Client: My target is the RNase III domain of ribonuclease 3 from Nitratidesulfovibrio vulgaris: VDELQKTIGHRFGDMELLLTAMTHSSWANEQAVPVEHNERLEFLGDAVLELCVSEELFRRFPSAREGDLTRMRSRLVSKPSLEGVARELRLDMSLRLGKGEESQGGRERGSLLSDALEAMLGAVFLDAG

My starting binder is an antibody Fv: VH: QVQLVQSGAEVKKPGASVKVSCKAFGYTFTDSDIHWVRQAPGQGLEWVGWILILTNDTNYAQKFQGRVTMTRDTSISTAYMELSRLRSDDTAVYYCAREEMARPALDIWGQGTMVTVSS VL: DIQMTQSPSSVSASVGDRVTIACRASESIEDYLNWYQQRPGKAPQLLIYAADNLESGVPSRFSGSGSGTDFTLTINSLQPEDFATYYCQQAASDDYTFGGGTKLEIK

Predicted starting complex, target first:
Amino acid sequence: VDELQKTIGHRFGDMELLLTAMTHSSWANEQAVPVEHNERLEFLGDAVLELCVSEELFRRFPSAREGDLTRMRSRLVSKPSLEGVARELRLDMSLRLGKGEESQGGRERGSLLSDALEAMLGAVFLDAG
Amino acid sequence: QVQLVQSGAEVKKPGASVKVSCKAFGYTFTDSDIHWVRQAPGQGLEWVGWILILTNDTNYAQKFQGRVTMTRDTSISTAYMELSRLRSDDTAVYYCAREEMARPALDIWGQGTMVTVSS
Amino acid sequence: DIQMTQSPSSVSASVGDRVTIACRASESIEDYLNWYQQRPGKAPQLLIYAADNLESGVPSRFSGSGSGTDFTLTINSLQPEDFATYYCQQAASDDYTFGGGTKLEIK
């Protein structure tokens, strides 16, 4: 947790946001009481990522056509690209998984890592205001 | 000033692997994809695949899936292509080429690396 | 994969002639079509991108046209240094493909 905050360069004021972002539904579903998982943060984070990448492409490539910007954005925000970034940030080490998901190799599964990255971006967005 | 410089010619036996390097100069390496394109003697250009330098995502032509691996080291601005289980029809000049982000064209090419596969 | 068909496979022409090279895609690639020149023993060089945009430093005697599936490279007033092989290439899909090439011989 402390190591993850250093890696991404953000110290959370609301640590529940970070914890929720790292919580897969499989873990939440095993709890005796309702616990929030990362899917809504992923939804928000998807929009945050699209906006930020769009803004960066717009600023950096002023002569690029809209179609070229859109094409490059889709490549940059693809699930394989997000998985690559998530692994470099070691999000696998912070992810909370249910027992079944863990035993089936979920901690190394790219889709869960890319979703967690998006959820973390959603959490950073909400916490940083 | 902007250039891609490739490693030297290789002679390999069938079944071996080859790893070709491509070092970038004069531009921001992470603002690009690197493509690999090969050309057998007397033949046309054949696309092998690309690597998105920023994210390490790769895409390989179906023909090479399972035999090619593209990697990069951003600390030394270098891309690599490794081709395994070589056979005689892999004999070709292998080029790396840059695609700038948001301009889908191969605007800068390396000098090429001859890979000869012979028994 | 999107198939790229070039024609002719070779052409002989004289200095000063106008030469036209055709390229056809198996499905629409909009204007994501690039042209490359490869002189003997050299790496390819980008001539035209996005169907009709001349790369910096390329002489104005080169031009491109077309959209969708049918594209043309035109060389006006052929010069001795234009002896080369020309390739079209689609960049519409993530899997790039090249045409078979057109060898231009100057008589």

Where does it sit?

Consultant: On a mostly helical surface, where Leu57, Phe61, Met72 and Leu76 form a hydrophobic patch among charged residues such as Arg60, Arg65, Asp68, Arg71 and Arg75. Target residues have no prefix, while H: and L: mark the binder's heavy and light chains, each numbered sequentially. All structures and outcomes here are computed, not measured.

Client: What does H:Met101→Trp do in CDR-H3?

Consultant: The modelled interface improves, making this variant the baseline. Methionine lies against Leu57, Phe61, Met72 and Leu76; tryptophan keeps the last three and trades Leu57 for Arg60. Its broad ring probably covers the patch better, even though H:Pro104 loses contact with Asp68.

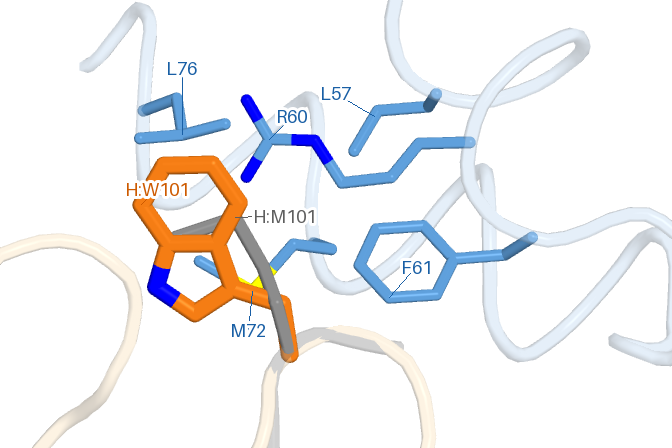
H:Met101→Trp beside Leu57, Arg60, Phe61, Met72 and Leu76, with the old side chain gray, the new one orange and target residues blue. The close-ups each come from a single predicted structure, whose polar contacts are dashed; the discussion ignores those that don't recur across predictions.

Client: How about H:Asp31→Leu in CDR-H1 with H:Trp50→Gln in CDR-H2?

Consultant: The modelled interface deteriorates sharply, and no reliable pose emerges. In the baseline, H:Asp31 forms a salt bridge with Arg60 and H:Trp50 rests against Arg75. Losing the charge, the ring or both could be responsible.

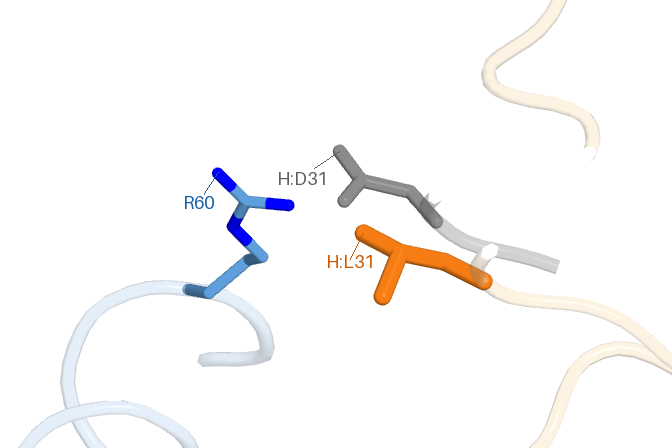
H:Asp31→Leu beside Arg60.

Client: And H:Leu54→Val, H:Trp101→Met, H:Ala102→Val and L:Tyr32→Gly together?

Consultant: That brings a large deterioration, with the binder's placement uncertain. It gives up the tryptophan, along with L:Tyr32's hydrogen bond to Asp68 and packing on Arg71. Both are plausible costs, but the four substitutions cannot be separated.

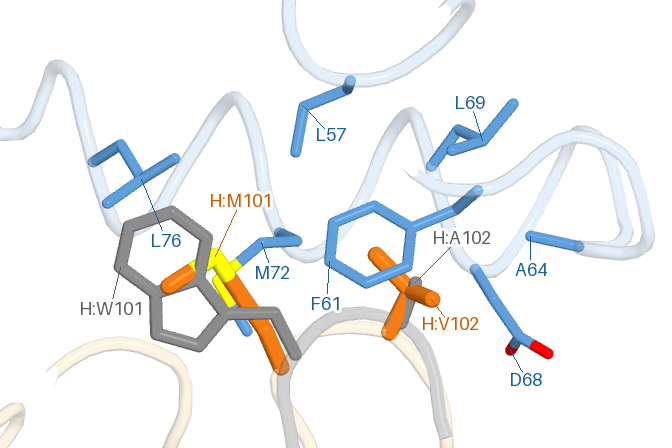
H:Ala102→Val and H:Trp101→Met among target residues including Phe61, Met72 and Leu76.

Client: What about H:Ala102→Ile in CDR-H3 with L:Tyr96→His in CDR-L3?

Consultant: This pair improves the modelled interface, and both join the baseline. Alanine reaches only Phe61, whereas isoleucine also meets Ala64, Asp68, Leu69 and Met72. L:Tyr96 grazes Arg71 and Arg75, and histidine makes no lasting contact. Meanwhile, H:Glu99 and L:Asp94 lose their salt bridges to Arg75, and H:Leu52 leaves Leu76. The added packing may outweigh those losses, though neither substitution is tested alone.

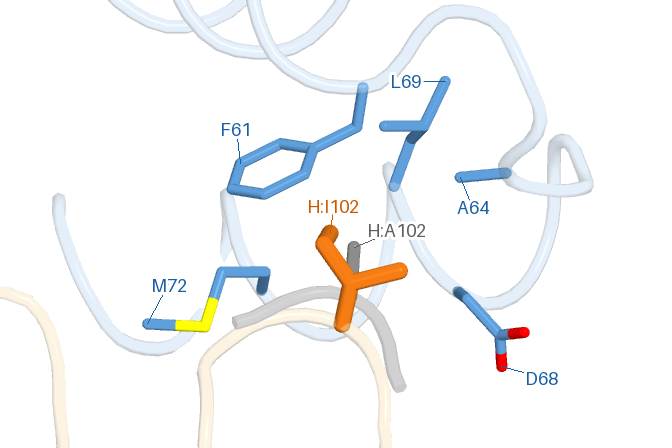
H:Ala102→Ile with Phe61, Ala64, Asp68, Leu69 and Met72.

Client: What happens with H:Trp101→Leu?

Consultant: The modelled interface deteriorates greatly. In this baseline, tryptophan spans Leu57, Arg60, Phe61, Met72 and Leu76, while leucine holds only Met72. H:Ile102 also loses Met72, and a restored H:Glu99 bridge to Arg75 does not compensate. The position seems to need reach as well as hydrophobicity.

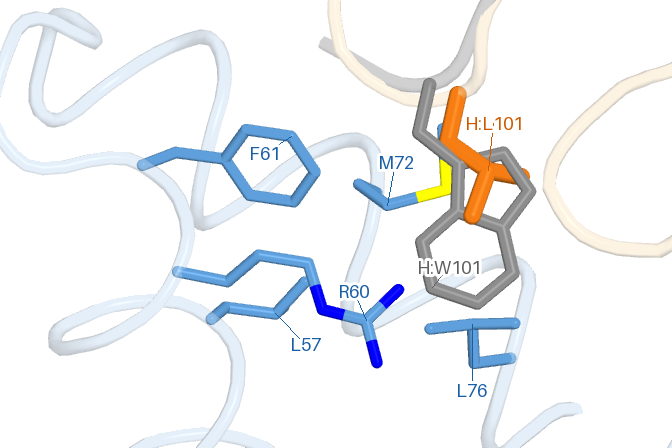
H:Trp101→Leu with Leu57, Arg60, Phe61, Met72 and Leu76.

Client: And H:Leu54→Arg in CDR-H2?

Consultant: There is a severe deterioration, leaving no dependable pose. Leucine only brushes Leu76, so lost contact explains little. A long, charged side chain may be hard to accommodate beside a hydrophobic patch on an arginine-rich surface.

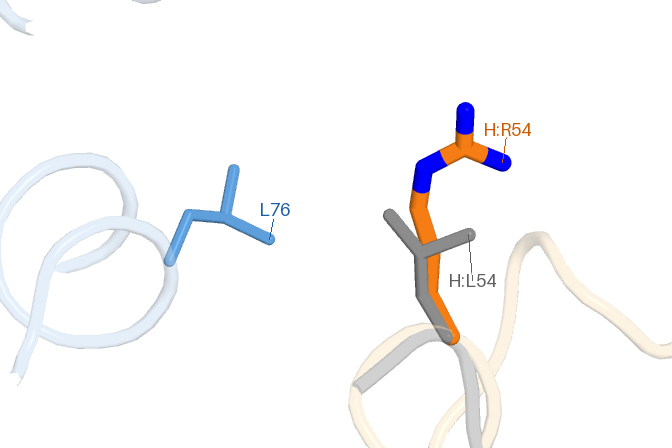
H:Leu54→Arg near Leu76, laid onto the baseline's pose.

Client: In the same loop, what does H:Asp57→Pro do?

Consultant: The modelled interface deteriorates. Aspartate sits against Pro80; proline keeps that contact and adds Ser81, while H:Glu99 regains its bridge to Arg75. These contacts do not explain the decline.

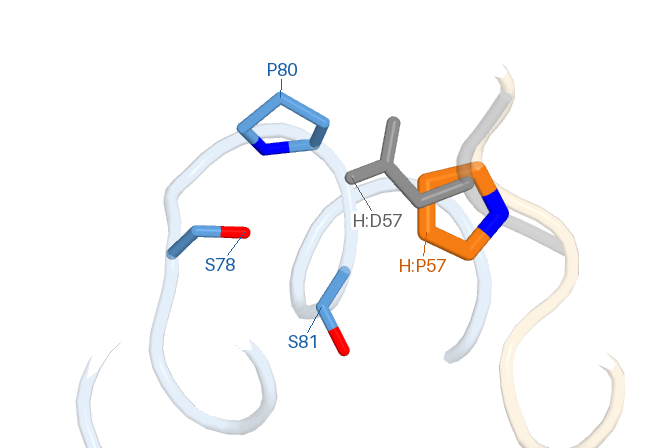
H:Asp57→Pro with Ser78, Pro80 and Ser81.

Client: And H:Asp57→Thr?

Consultant: Here too the modelled interface deteriorates, so aspartate stays. Threonine retains Pro80 and hydrogen-bonds to Ser81, but H:Leu52 loses Arg75 and H:Trp101 loses Arg60. The local gain may come at the expense of fit elsewhere.

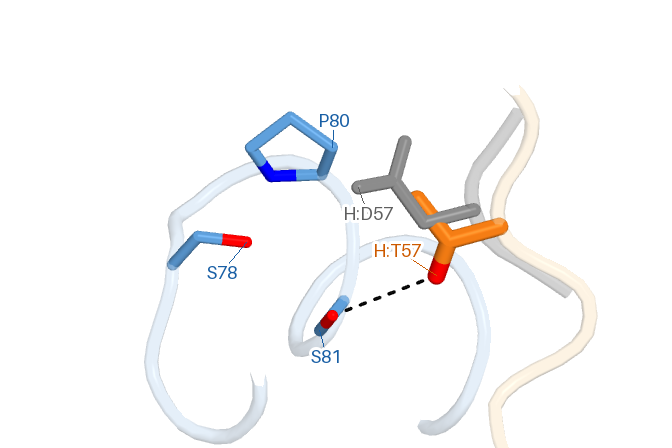
H:Asp57→Thr with Ser78, Pro80 and Ser81.

Client: Suppose we combine H:Asp33→Leu, H:Ile102→Pro, L:Asn53→Thr and L:His96→Tyr?

Consultant: The modelled interface deteriorates by a wide margin. In CDR-H1, H:Asp33's salt bridge to Arg75 gives way to a glancing leucine contact. Proline keeps Phe61, Ala64 and Met72 but misses Asp68 and Leu69, and H:Trp101 loses Arg60. Neither residue at L:53 steadily engages the target. L:Tyr96 hydrogen-bonds to Arg71, and H:Glu99 and L:Asp94 bridge to Arg75 again, yet those gains fall short. No single substitution can be blamed.

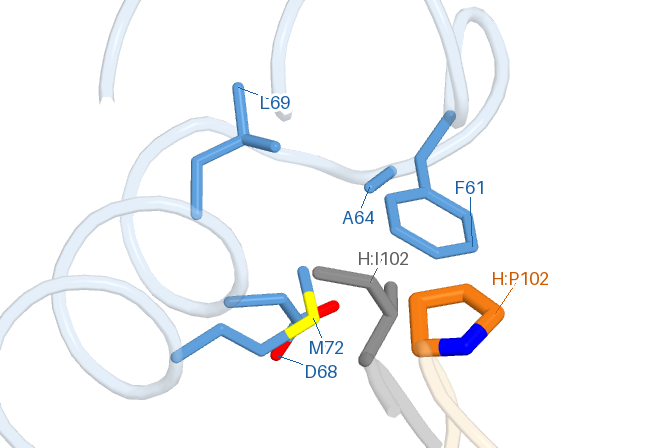
H:Ile102→Pro with Phe61, Ala64, Asp68, Leu69 and Met72.

Client: What of H:Glu99→Tyr in CDR-H3 with L:Asp31→Lys in CDR-L1?

Consultant: A steep deterioration follows, and the binder cannot be placed with confidence. The baseline's H:Glu99 only skims Arg75, but L:Asp31 forms a salt bridge with Arg65. Lysine could turn that attraction into repulsion, and tyrosine removes another negative charge while adding bulk.

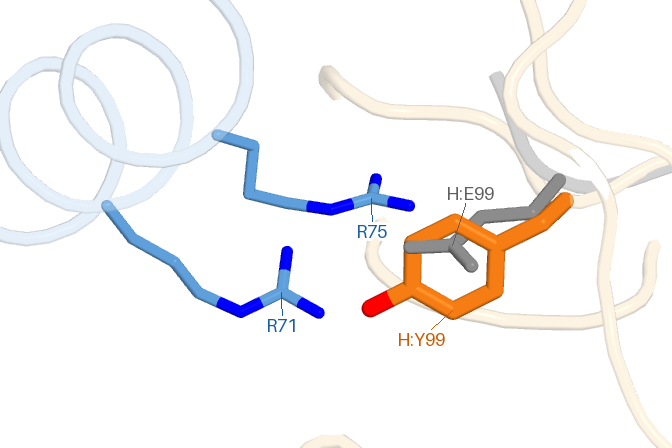
H:Glu99→Tyr near Arg71 and Arg75, laid onto the baseline's pose.

Client: How does H:Asp57→Gln fare with L:Tyr32→Gly?

Consultant: The modelled interface deteriorates heavily. Glutamine keeps Pro80 and adds hydrogen bonds to Ser78 and Ser81, but glycine cannot replace the tyrosine's bond to Asp68. H:Leu52 also loses Arg75, and H:Trp101 loses Arg60. Both variants lacking this tyrosine fare badly, which suggests it matters without proving it.

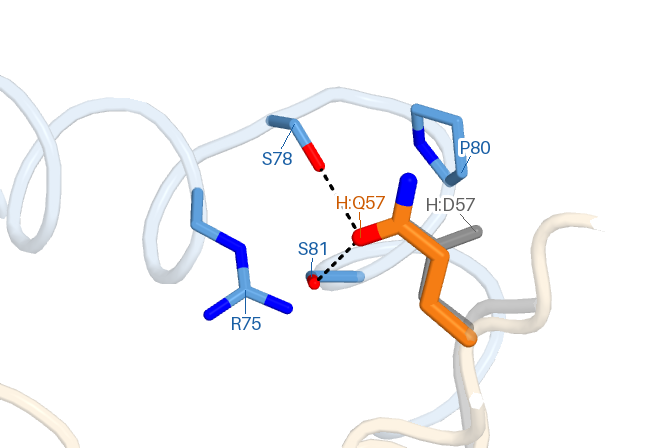
H:Asp57→Gln with Arg75, Ser78, Pro80 and Ser81.

Client: What about H:Asp33→Leu, H:Asp57→Ala, L:Ala91→Ser and L:Ser93→Gly?

Consultant: Together they improve the modelled interface, and all four enter the baseline. H:Leu33 packs against Arg75 in place of the aspartate's salt bridge, while H:Glu99 resumes its own bridge to that arginine. H:Ala57 touches Ser81 as well as Pro80, and H:Leu52 recovers Leu76. In CDR-L3, a faint contact at L:91 becomes a backbone hydrogen bond to Arg71, which L:Gly93 now grazes.

Arginine has a hydrocarbon stem and a charged tip, so leucine and glutamate may serve it well together. Credit belongs to the set, however, since the same leucine also appears in a much poorer variant.

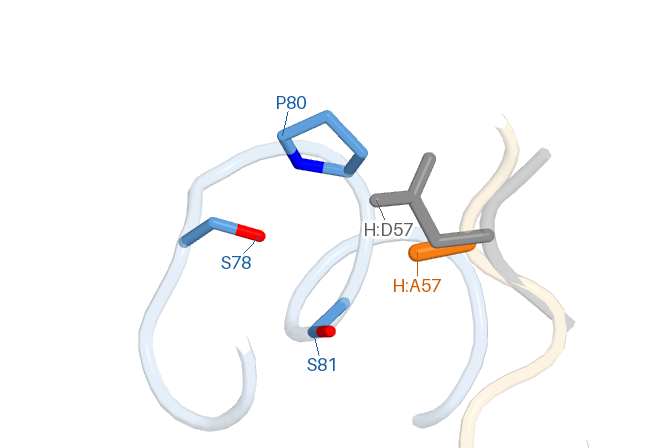
H:Asp57→Ala with Ser78, Pro80 and Ser81.

Client: From there, what does H:Ala57→Thr do?

Consultant: It makes the modelled interface deteriorate sharply. Threonine keeps Pro80 and Ser81 and adds a hydrogen bond to the serine, but nearby H:Thr55 loses Val85. Its branched side chain may nudge the loop out of place. In both backgrounds, the extra bond accompanies lost packing elsewhere.

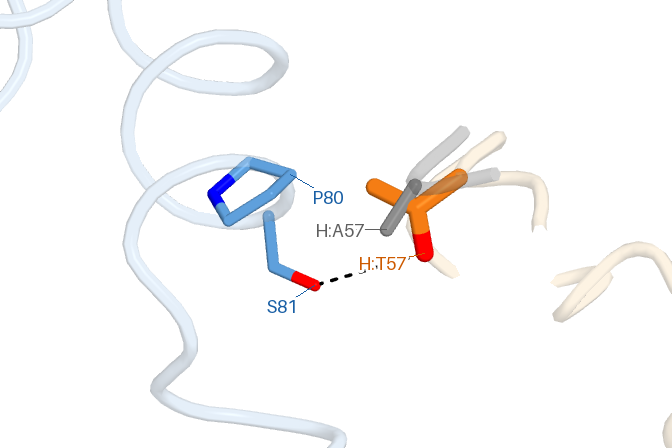
H:Ala57→Thr with Pro80 and Ser81.

Client: And H:Thr55→Ser with H:Trp101→Leu?

Consultant: Again the deterioration is large. Serine preserves the hydrogen bond and packing with Ser81 but, lacking threonine's methyl group, no longer meets Val85. Leucine keeps Phe61 and Met72 while giving up Leu57, Arg60 and Leu76, and H:Leu33 slips off Arg75. Since H:Trp101→Leu is costly alone, the serine's share is unclear.

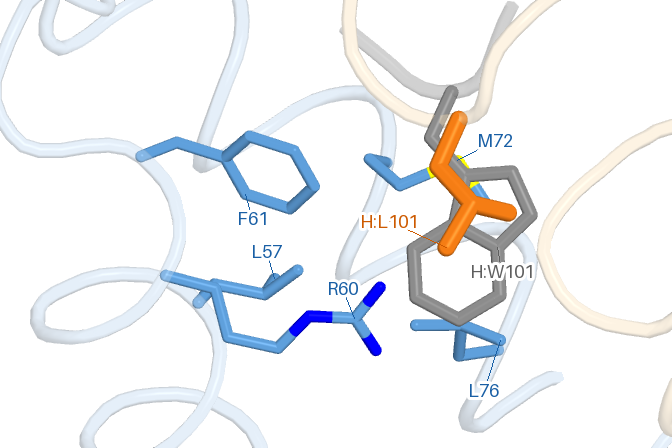
H:Trp101→Leu beside Leu57, Arg60, Phe61, Met72 and Leu76.

Client: What does H:Ile102→Thr change?

Consultant: The modelled interface holds roughly steady, and the baseline keeps isoleucine. Threonine retains Phe61 and Ala64 but drops Asp68, Leu69 and Met72. Those extra contacts apparently matter little here, a reason for caution in crediting isoleucine with the earlier gain.

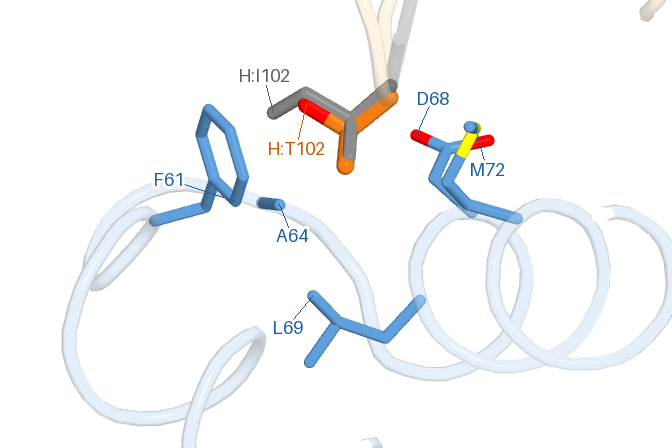
H:Ile102→Thr with Phe61, Ala64, Asp68, Leu69 and Met72.

Client: Which design comes out best overall?

Consultant: The current baseline: VH: QVQLVQSGAEVKKPGASVKVSCKAFGYTFTDSLIHWVRQAPGQGLEWVGWILILTNATNYAQKFQGRVTMTRDTSISTAYMELSRLRSDDTAVYYCAREEWIRPALDIWGQGTMVTVSS VL: DIQMTQSPSSVSASVGDRVTIACRASESIEDYLNWYQQRPGKAPQLLIYAADNLESGVPSRFSGSGSGTDFTLTINSLQPEDFATYYCQQSAGDDHTFGGGTKLEIK

It carries H:Asp33→Leu, H:Asp57→Ala, H:Met101→Trp, H:Ala102→Ile, L:Ala91→Ser, L:Ser93→Gly and L:Tyr96→His. Its modelled interface is confidently predicted and improves greatly on the start.

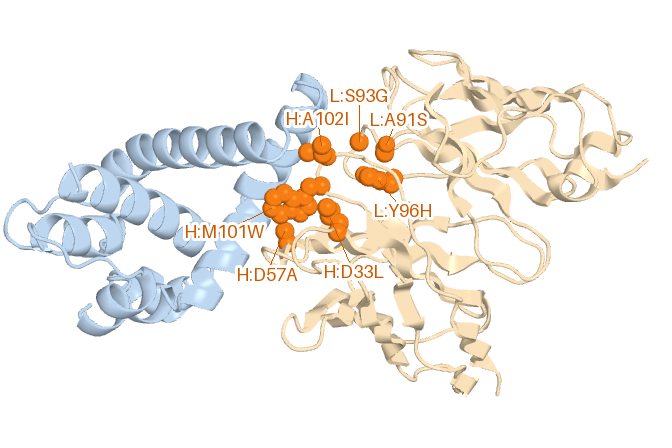
The whole final complex, with the target pale blue, the binder pale orange and side chains that differ from the start as orange spheres.

Client: So what does this target want from a binder?

Consultant: The predictions most clearly favor a broad aromatic side chain at H:101, where tryptophan covers Leu57, Arg60, Phe61, Met72 and Leu76. Beside it, H:102 accepts isoleucine or threonine against Phe61 and Ala64.

Around that patch, the favored design meets arginines with acids: H:Asp31 for Arg60, L:Asp31 for Arg65 and H:Glu99 for Arg75. H:Leu33, H:Trp50 and H:Leu52 also pack around Arg75. L:Tyr32 engages Asp68 and Arg71, and the backbone of L:Ser91 and L:Ala92 hydrogen-bonds to Arg71. Further along, H:Thr55 meets Ser81 and Val85, a small H:Ala57 fits against Pro80 and Ser81, and framework H:Arg72 pairs with Glu88. Most of these contributions are not individually isolated.

The predictions argue against leucine at H:101, arginine at H:54, and proline or threonine at H:57. Less directly, they discourage stripping away H:Trp50, L:Tyr32 or either chain's Asp31. A new hydrogen bond is not enough to favor a variant, especially when packing elsewhere is lost.